# Shaping a minibinder for a CobB/CobQ-like protein

A lone tryptophan sits among the helices of this binding site, which also takes in a β-strand and a glycine-rich loop. The target is a CobB/CobQ-like glutamine amidotransferase domain-containing protein from Cyanophyceae.

Target sequence: MQGLYFGGGFPEMFAQQLAENIPVRQALREAILTGMPTYAECGGLMYLCEFIVDFAGKSWPMVGVLPTSTIASKGLTLGYRQAIALRDSPLLRTDVVVWGHEFHRSQLTKVPKEPLYRTKGYDSQGQAGTEGWQLYQLHASYIHLHWGGFPSIPARFLQSMSYTGKLS

Starting minibinder, 71 residues: QPFFFFYIVIYGDDDDDDDDTYTVLARSPVPDDDNGKPKIKIYKFTFSDDGDDEVEAALRALMLMLRLMMQ

Predicted complex (target, then binder):
């Protein structure tokens, strides 16, 4: 049983080094495309995109399992989020309500056609938004998901790790 | 304040016994000079549980791993 967790971080600060590590990008791409259960948040989401575009407008190729790219921006997106799963993922069943936060200075060049979440902020009064990606056995979003107090989240993730292909 | 970026590989034990054990490895996708394969920084966390406590042990292992990585 195997799985991947891509937490927060700042892959844009290592964009050239990450782009140059083609063997790692290819190995991770193949594992995810063949169904390895994978969770990615924020910086992890960015690393799994096709490209990261920096403030100078330079594009750096990444893992490329998500059919989108990220563009660095000067604006900070920061806030708490409530999210409702719109479909099953390795972590969540449809209709489960979760909480998390966003903290990033980037935005997507394309939005998901079948989003993972319906979202709202606590101080937002407008229309609910949508966000996040579910393809293969991948759960990816900007939201840093809060696992504390919700043992069903890590439990479901571990249970989804029935993939029998082993990394050596 | 150096920036960092890494990912975590989670392995389950192949043993079909009632005990579930998991190994958690942190890996860096930043290149080194070893054939382009990432060097493994190993933070091995193993736990064994039975019955309903299995979910709690899995949660504790993942939460400890996450706390370690956030340091």
């Amino acid at each position: 049983m195997q799985g991947l967790y891509f937490g927060g971080g700042f892959p844009e600060m290592f964009a050239q080094q990450l782009a140059e590590n083609i063997p790692v990008r290819q190995a991770l791409r193949e594992a995810i495309l063949t169904g390895m259960p994978t969770y990615a948040e924020c910086g992890g989401l960015m690393y799994l995109c096709e490209f990261i575009v920096d403030f100078a407008g330079k594009s750096w190729p990444m893992v490329g399992v998500l059919p989108t790219s990220t563009i660095a921006s000067k604006g900070l997106t920061l806030g708490y989020r409530q999210a409702i799963a719109l479909r099953d993922s390795p972590l969540l069943r449809t209709d489960v309500v979760v909480w998390g936060h966003e903290f990033h200075r980037s935005q997507l060049t394309k939005v998901p056609k079948e989003p993972l979440y319906r979202t709202k902020g606590y101080d937002s009064q407008g229309q609910a938004g949508t966000e996040g990606w579910q393809l293969y056995q991948l759960h990816a979003s900007y939201i840093h998901l809060h696992w504390g107090g919700f043992p069903s989240i890590p439990a479901r993730f571990l249970q989804s790790m029935s993939y029998t292909g082993k990394l050596s | 304040q150096p920036f960092f970026f890494f990912y975590i590989v989670i392995y389950g034990d192949d043993d079909d016994d009632d005990d579930d054990t998991y190994t958690v490895l942190a890996r860096s996708p930043v290149p080194d000079d070893d054939n382009g394969k990432p060097k493994i920084k190993i933070y091995k966390f193993t736990f064994s549980d039975d019955g309903d406590d299995e979910v709690e042990a899995a949660l504790r292992a993942l939460m400890l791993m996450l706390r370690l990585m956030m340091q």

All structures and effects here come from computational assessment of the interface, not from experiment. Each round alters the best design so far, called the template, and is compared with it.

## The binder's flanking contacts

Problem: What comes of threonine in place of Val30, on the binder's second strand?

Solution: The design scores level with the template, which stays. Val30 rests against the target's Phe14, Gln17 and Leu18. Threonine is similar in shape, which may explain the tie, but the variant's placement is uncertain.

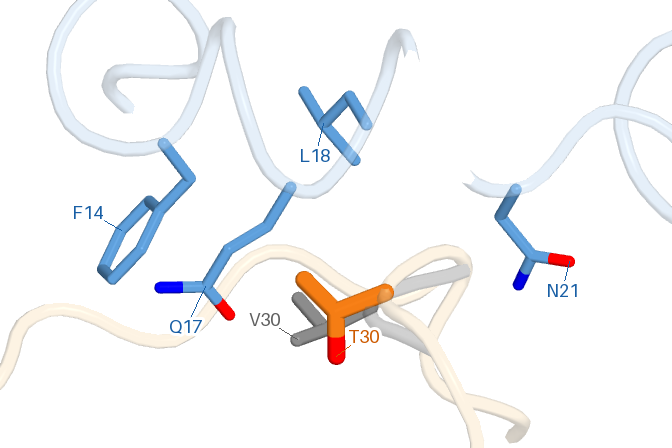
Threonine (orange) in place of Val30 (gray), with the target's Phe14, Gln17, Leu18 and Asn21 in blue. Throughout, dashed lines are the polar contacts of just the one model drawn; the text goes by what most predictions agree on, which may be fewer bonds.

Problem: How does glutamate in place of Phe3, in the binder's opening loop, fare?

Solution: The predicted effect is negative. Phe3 lies against the target's Phe10, Met13 and Phe14. The variant cannot be positioned reliably, but a charge is probably unwelcome beside such oily side chains.

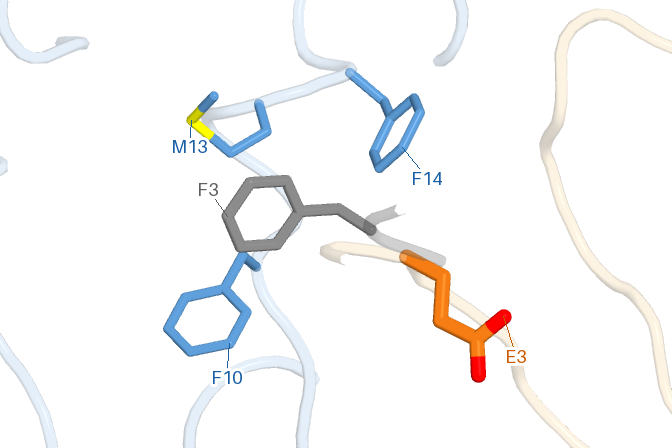
Glutamate in place of Phe3, with the target's Phe10, Met13 and Phe14.

Problem: What about methionine in place of Leu62, on the binder's helix?

Solution: The predicted effect is neutral, and leucine stays. Leu62 touches the target's Trp147, Pro154 and Leu158, while methionine keeps only Trp147. A nonpolar chain reaching the tryptophan may be enough here.

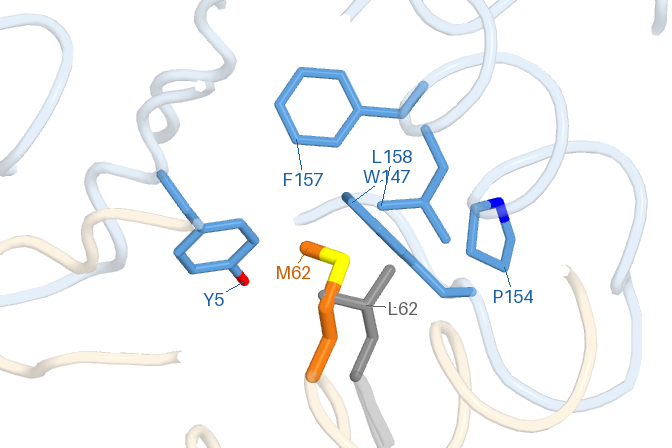
Methionine in place of Leu62, with target residues including Trp147, Pro154 and Leu158.

## The first strand and the loop before it

Problem: On the binder's first strand, what follows from methionine in place of Ile10?

Solution: It scores below the template. Ile10 makes a backbone hydrogen bond with the target's Gly3 and leans on its Met161. No dependable arrangement emerges for methionine, which may lack the support that branched isoleucine gives a strand.

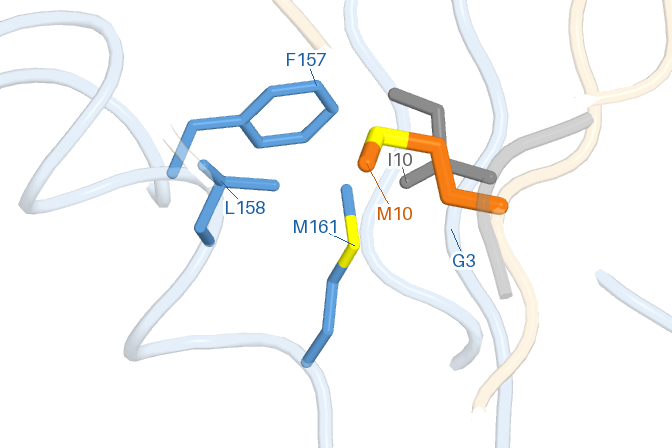
Methionine in place of Ile10, with target residues including Gly3 and Met161.

Problem: How does methionine in place of Phe5, earlier on that strand, compare?

Solution: The predicted effect is negative. Phe5 nestles among the target's Gly9, Pro11, Leu18, Gly43, Gly44 and Tyr47. The new contacts are uncertain, but a flexible chain plausibly fills this space less well than a flat ring.

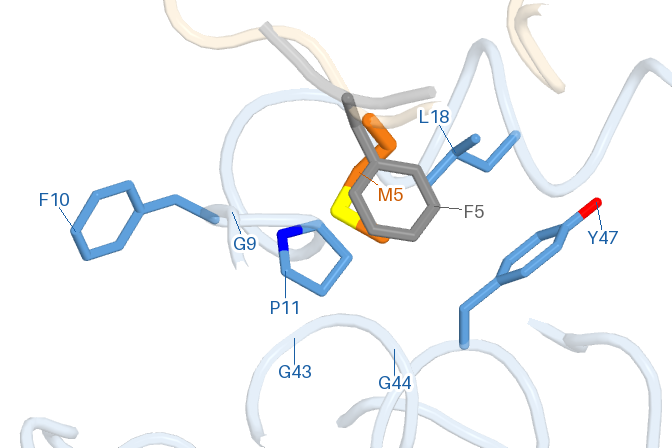
Methionine in place of Phe5, with target residues including Pro11, Leu18 and Tyr47.

Problem: What does lysine in place of Gly12 do at the strand's far end?

Solution: The design scores above the template and replaces it. Lysine keeps glycine's backbone hydrogen bond to the target's Met1, now lies against Met1 and Ser162, and hydrogen-bonds to that serine. The reach of a long, polar-tipped side chain probably explains the gain.

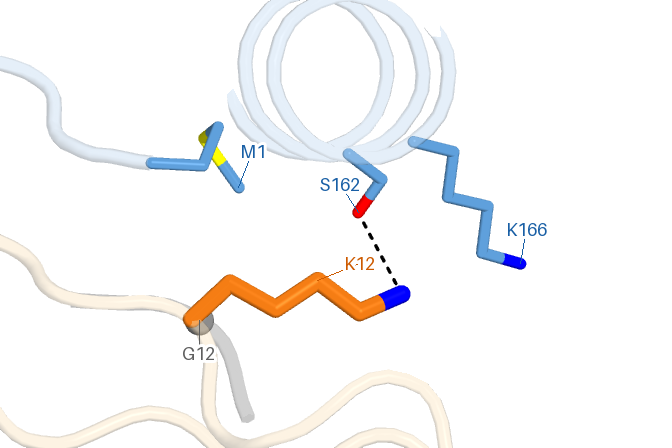
Lysine in place of Gly12, with the target's Met1, Ser162 and Lys166.

Problem: Back in the binder's loop, what happens with isoleucine in place of Phe3?

Solution: It scores about the same and is not kept. Isoleucine gives up the ring's contacts with the target's Phe10, Met13 and Phe14. Elsewhere, binder Leu66 gains target Trp147, while binder Val55 loses target Pro151. Since the ring seems dispensable, glutamate's earlier cost probably reflects its charge.

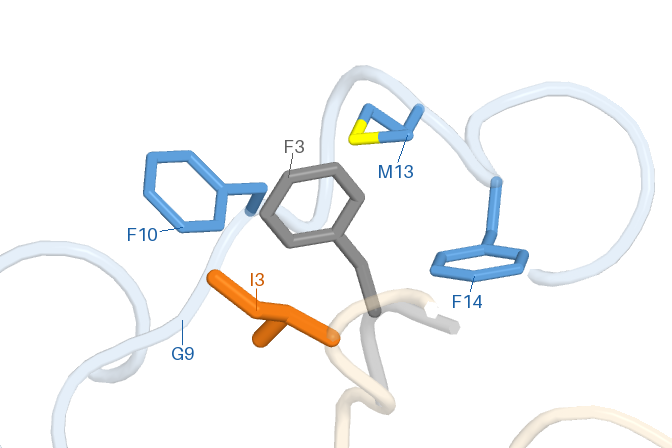
Isoleucine in place of Phe3, with the target's Gly9, Phe10, Met13 and Phe14.

Problem: What is the effect of arginine in place of Tyr7, midway along the binder's first strand?

Solution: This design scores far below the template. Tyr7 sits against the target's Leu4, Phe6 and Leu28. The variant has no trustworthy placement, but burying a charge among those residues would likely be costly.

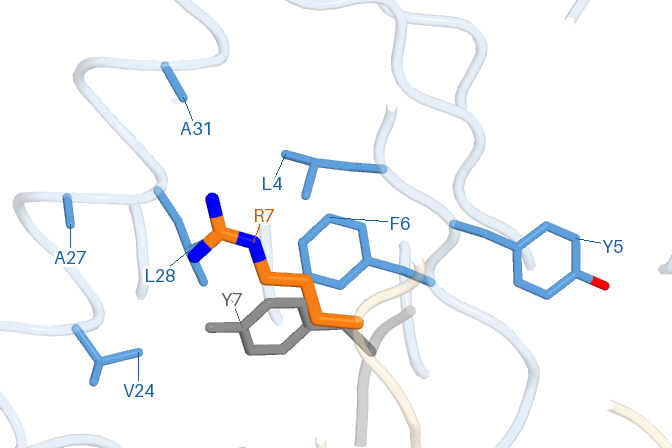
Arginine in place of Tyr7, overlaid on the earlier design's pose, with target residues including Leu4, Phe6 and Leu28.

Problem: And methionine in place of Tyr7?

Solution: The predicted effect is negative, though less so than with arginine. Its contacts are also unresolved. Methionine is nonpolar like the target's Leu4, Phe6 and Leu28, so its shortfall suggests that the ring's shape matters too.

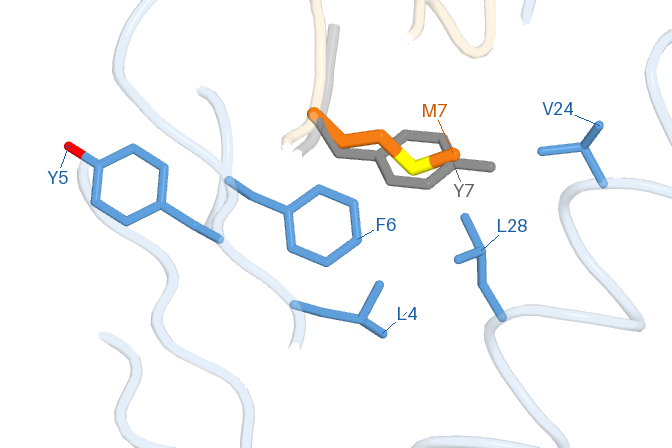
Methionine in place of Tyr7, with target residues including Leu4, Phe6 and Leu28.

Problem: Where does tyrosine in place of Phe5 leave the binder?

Solution: It scores below the template, which stays. The phenylalanine is surrounded by target residues such as Pro11, Phe14, Leu18 and Tyr47. Tyrosine's position is uncertain, but its hydroxyl may find neither room nor a partner there.

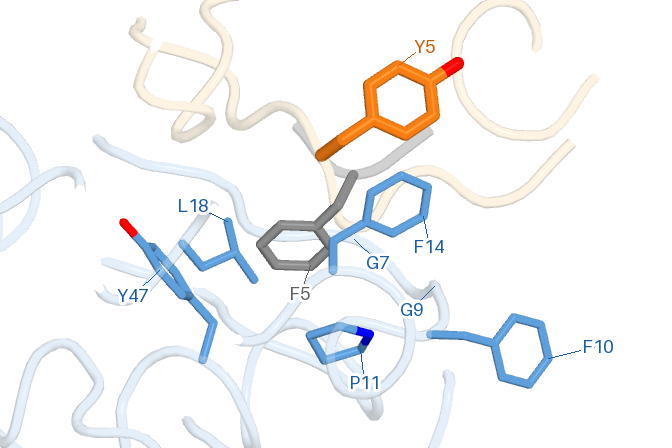
Tyrosine in place of Phe5, with target residues including Pro11, Phe14, Leu18 and Tyr47.

## The binder's helix and sheet together

Problem: This round combines histidine in place of Phe4 in the binder's loop, phenylalanine in place of Pro29 on its second strand, and phenylalanine in place of Ala58 on its helix. What results?

Solution: The predicted effect is large and positive, and all three changes enter the template. Where Phe4 only grazes the target's Phe14, His4 makes a backbone hydrogen bond with its Phe10. Pro29 meets the target's Leu18 and Tyr47 and bonds through its backbone to Asn21; Phe29 instead covers Phe14, Gln17 and Leu18. Ala58 hardly reaches the target's Leu158, whereas Phe58 fits against Trp147, Pro154, Phe157 and Leu158.

The binder's Phe6 and Pro38 also gain contacts, while its Phe3, Phe5 and Tyr7 lose some. Fuller coverage of nonpolar surface is a likely reason for the gain, but no single change can take the credit.

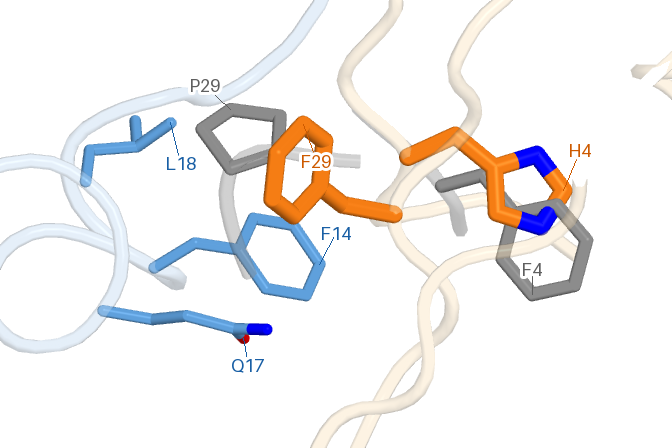
Phenylalanine in place of Pro29 and histidine in place of Phe4, the old binder overlaid on the new pose, with the target's Phe14, Gln17 and Leu18.

Problem: How does the binder fare with tryptophan in place of Phe58?

Solution: It scores below the template. Tryptophan retains the target's Trp147, Pro154 and Leu158 but loses Phe157, suggesting that the larger ring cannot settle as snugly.

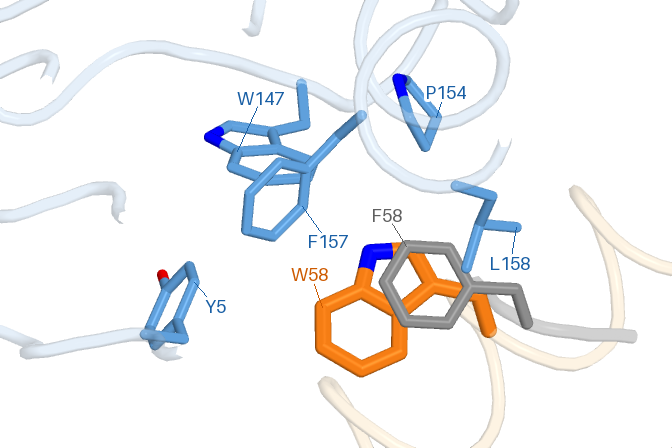
Tryptophan in place of Phe58, with target residues including Trp147, Pro154, Phe157 and Leu158.

Problem: What if the binder takes valine in place of Lys12, leucine in place of Glu54 on the helix, and valine in place of Phe58?

Solution: The predicted effect is strongly negative, so the template stands. In it, Lys12 hydrogen-bonds to the target's Ser162, Glu54 touches its Leu158, and Phe58 fills the patch by its Trp147. The variant cannot be placed with confidence. Valine offers neither lysine's polar tip nor phenylalanine's bulk, but the cost of each change is unknown.

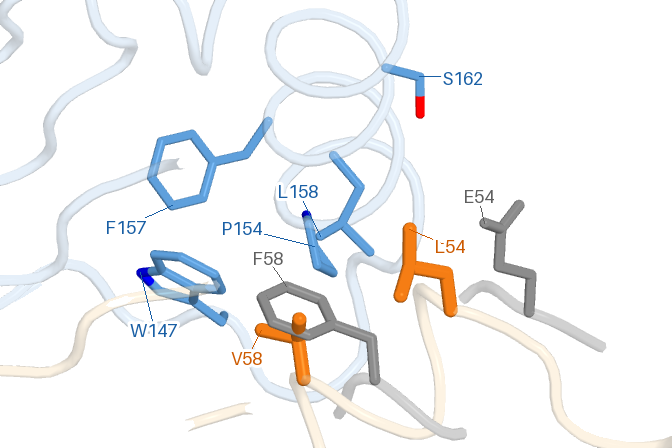
Valine in place of Phe58 and leucine in place of Glu54, with target residues including Trp147, Phe157 and Leu158.

## Around the target's Tyr5 and Phe14

Problem: What does tyrosine in place of Phe6 do on the binder's first strand?

Solution: It scores above the template and is carried forward. Either ring lies against the target's Tyr5 and Gly7, and binder Ile10 now also presses on target Gly3. The hydroxyl shows no bond to the target, so the contacts do not clearly explain the gain.

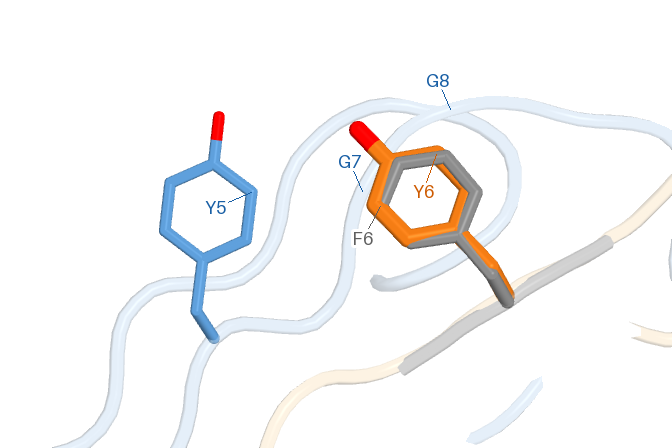
Tyrosine in place of Phe6, with the target's Tyr5, Gly7 and Gly8.

Problem: What follows from lysine in place of Pro31 on the binder's second strand, together with lysine in place of Leu66 on its helix?

Solution: The predicted effect is positive, and both join the template. Lys31 only brushes the target's Phe14, on which proline rests. Unlike Leu66, which has no lasting contact in the template, Lys66 lies along the target's Tyr5 and hydrogen-bonds to it. Binder Tyr6 gains a backbone bond with target Gly7, while binder Ile40 loses target Gln17. The new bonds may explain the result, though neither change is tested alone.

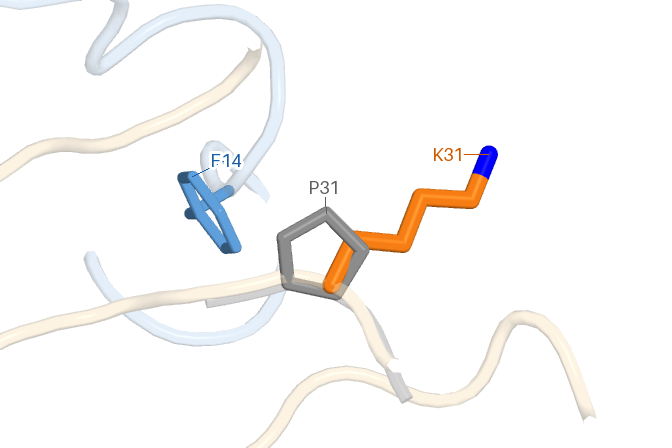
Lysine in place of Pro31, with the target's Phe14.

Problem: What comes of tryptophan in place of Val30, on the binder's second strand?

Solution: The design scores even with the template, and valine stays. Both side chains merely skim the target's Phe14, although binder Phe3 regains contact with it. The extra bulk apparently finds little to cover.

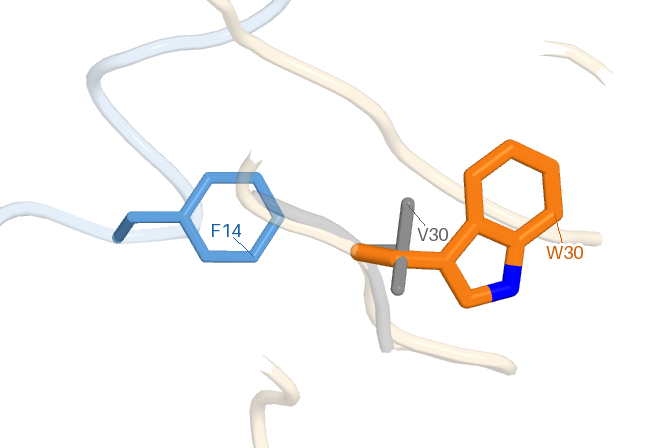
Tryptophan in place of Val30, with the target's Phe14.

Problem: Next door, how does arginine in place of Lys31 compare?

Solution: The predicted effect is neutral, so lysine remains. Arginine goes beyond lysine's light touch, lying against the target's Met13 and Phe14 and hydrogen-bonding to the Met13 backbone. Why these added contacts bring no benefit is unclear.

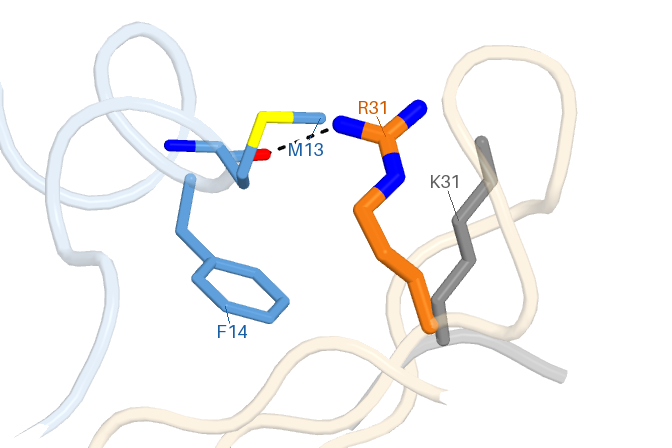
Arginine in place of Lys31, with the target's Met13 and Phe14.

Problem: What happens with isoleucine in place of Val9 on the binder's first strand, plus aspartate in place of Met63 and tyrosine in place of Met70 on its helix?

Solution: The design scores about level, and the template is unchanged. Ile9 meets the target's Leu4 as valine does, and neither residue at binder position 63 engages the target steadily. Tyr70 adds only a glancing touch on the target's Gly8, so the interface seems little altered.

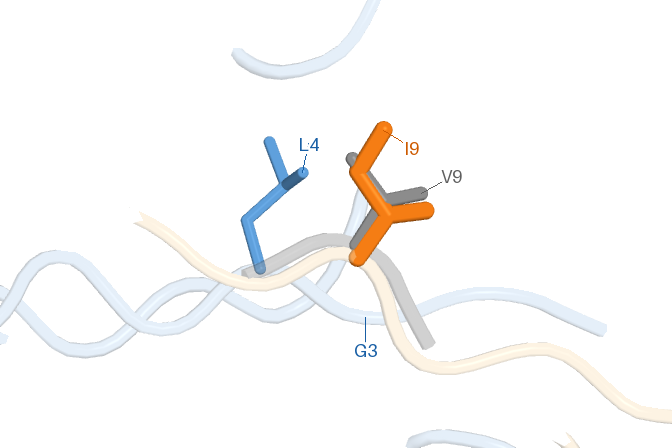
Isoleucine in place of Val9, with the target's Gly3 and Leu4.

## The whole interface

The best design carries His4, Tyr6, Lys12, Phe29, Lys31, Phe58 and Lys66. It scores far above the starting design, and its interface is predicted with confidence.

Final sequence: QPFHFYYIVIYKDDDDDDDDTYTVLARSFVKDDDNGKPKIKIYKFTFSDDGDDEVEAFLRALMLMKRLMMQ

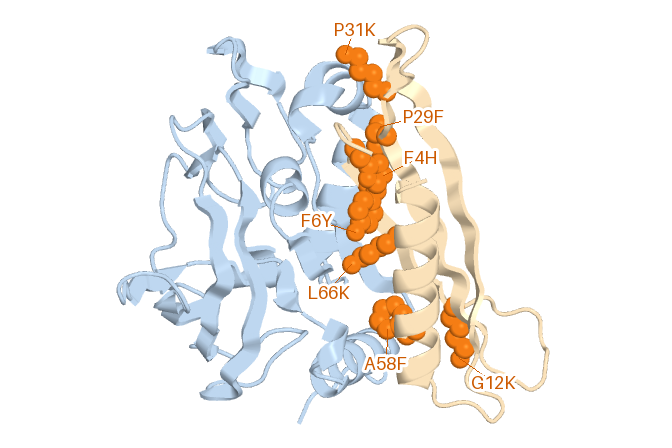
The final complex, with the target pale blue, the binder pale orange and the side chains that differ from the start as orange spheres.

The predictions favor a binder that pairs backbone to backbone with the target, with binder positions 4, 6, 8 and 10 bonded to the target's Phe10, Gly7, Tyr5 and Gly3. Along that stretch they prefer phenylalanine at 5 and tyrosine at 7 against largely nonpolar surfaces, with tyrosine at 6 and isoleucine at 10. Lysine is favored over glycine at 12, although its contacts do not persist in the final model.

On the flanks, the favored binder sets Phe58 by the target's Trp147 and Phe157, Phe29 over its Phe14 and Leu18, and Lys66 against its Tyr5, though each arrives alongside other changes. The predictions argue against glutamate at binder position 3, arginine at 7, methionine at 5, 7 or 10, and enlarging the phenylalanines to tyrosine at 5 or tryptophan at 58.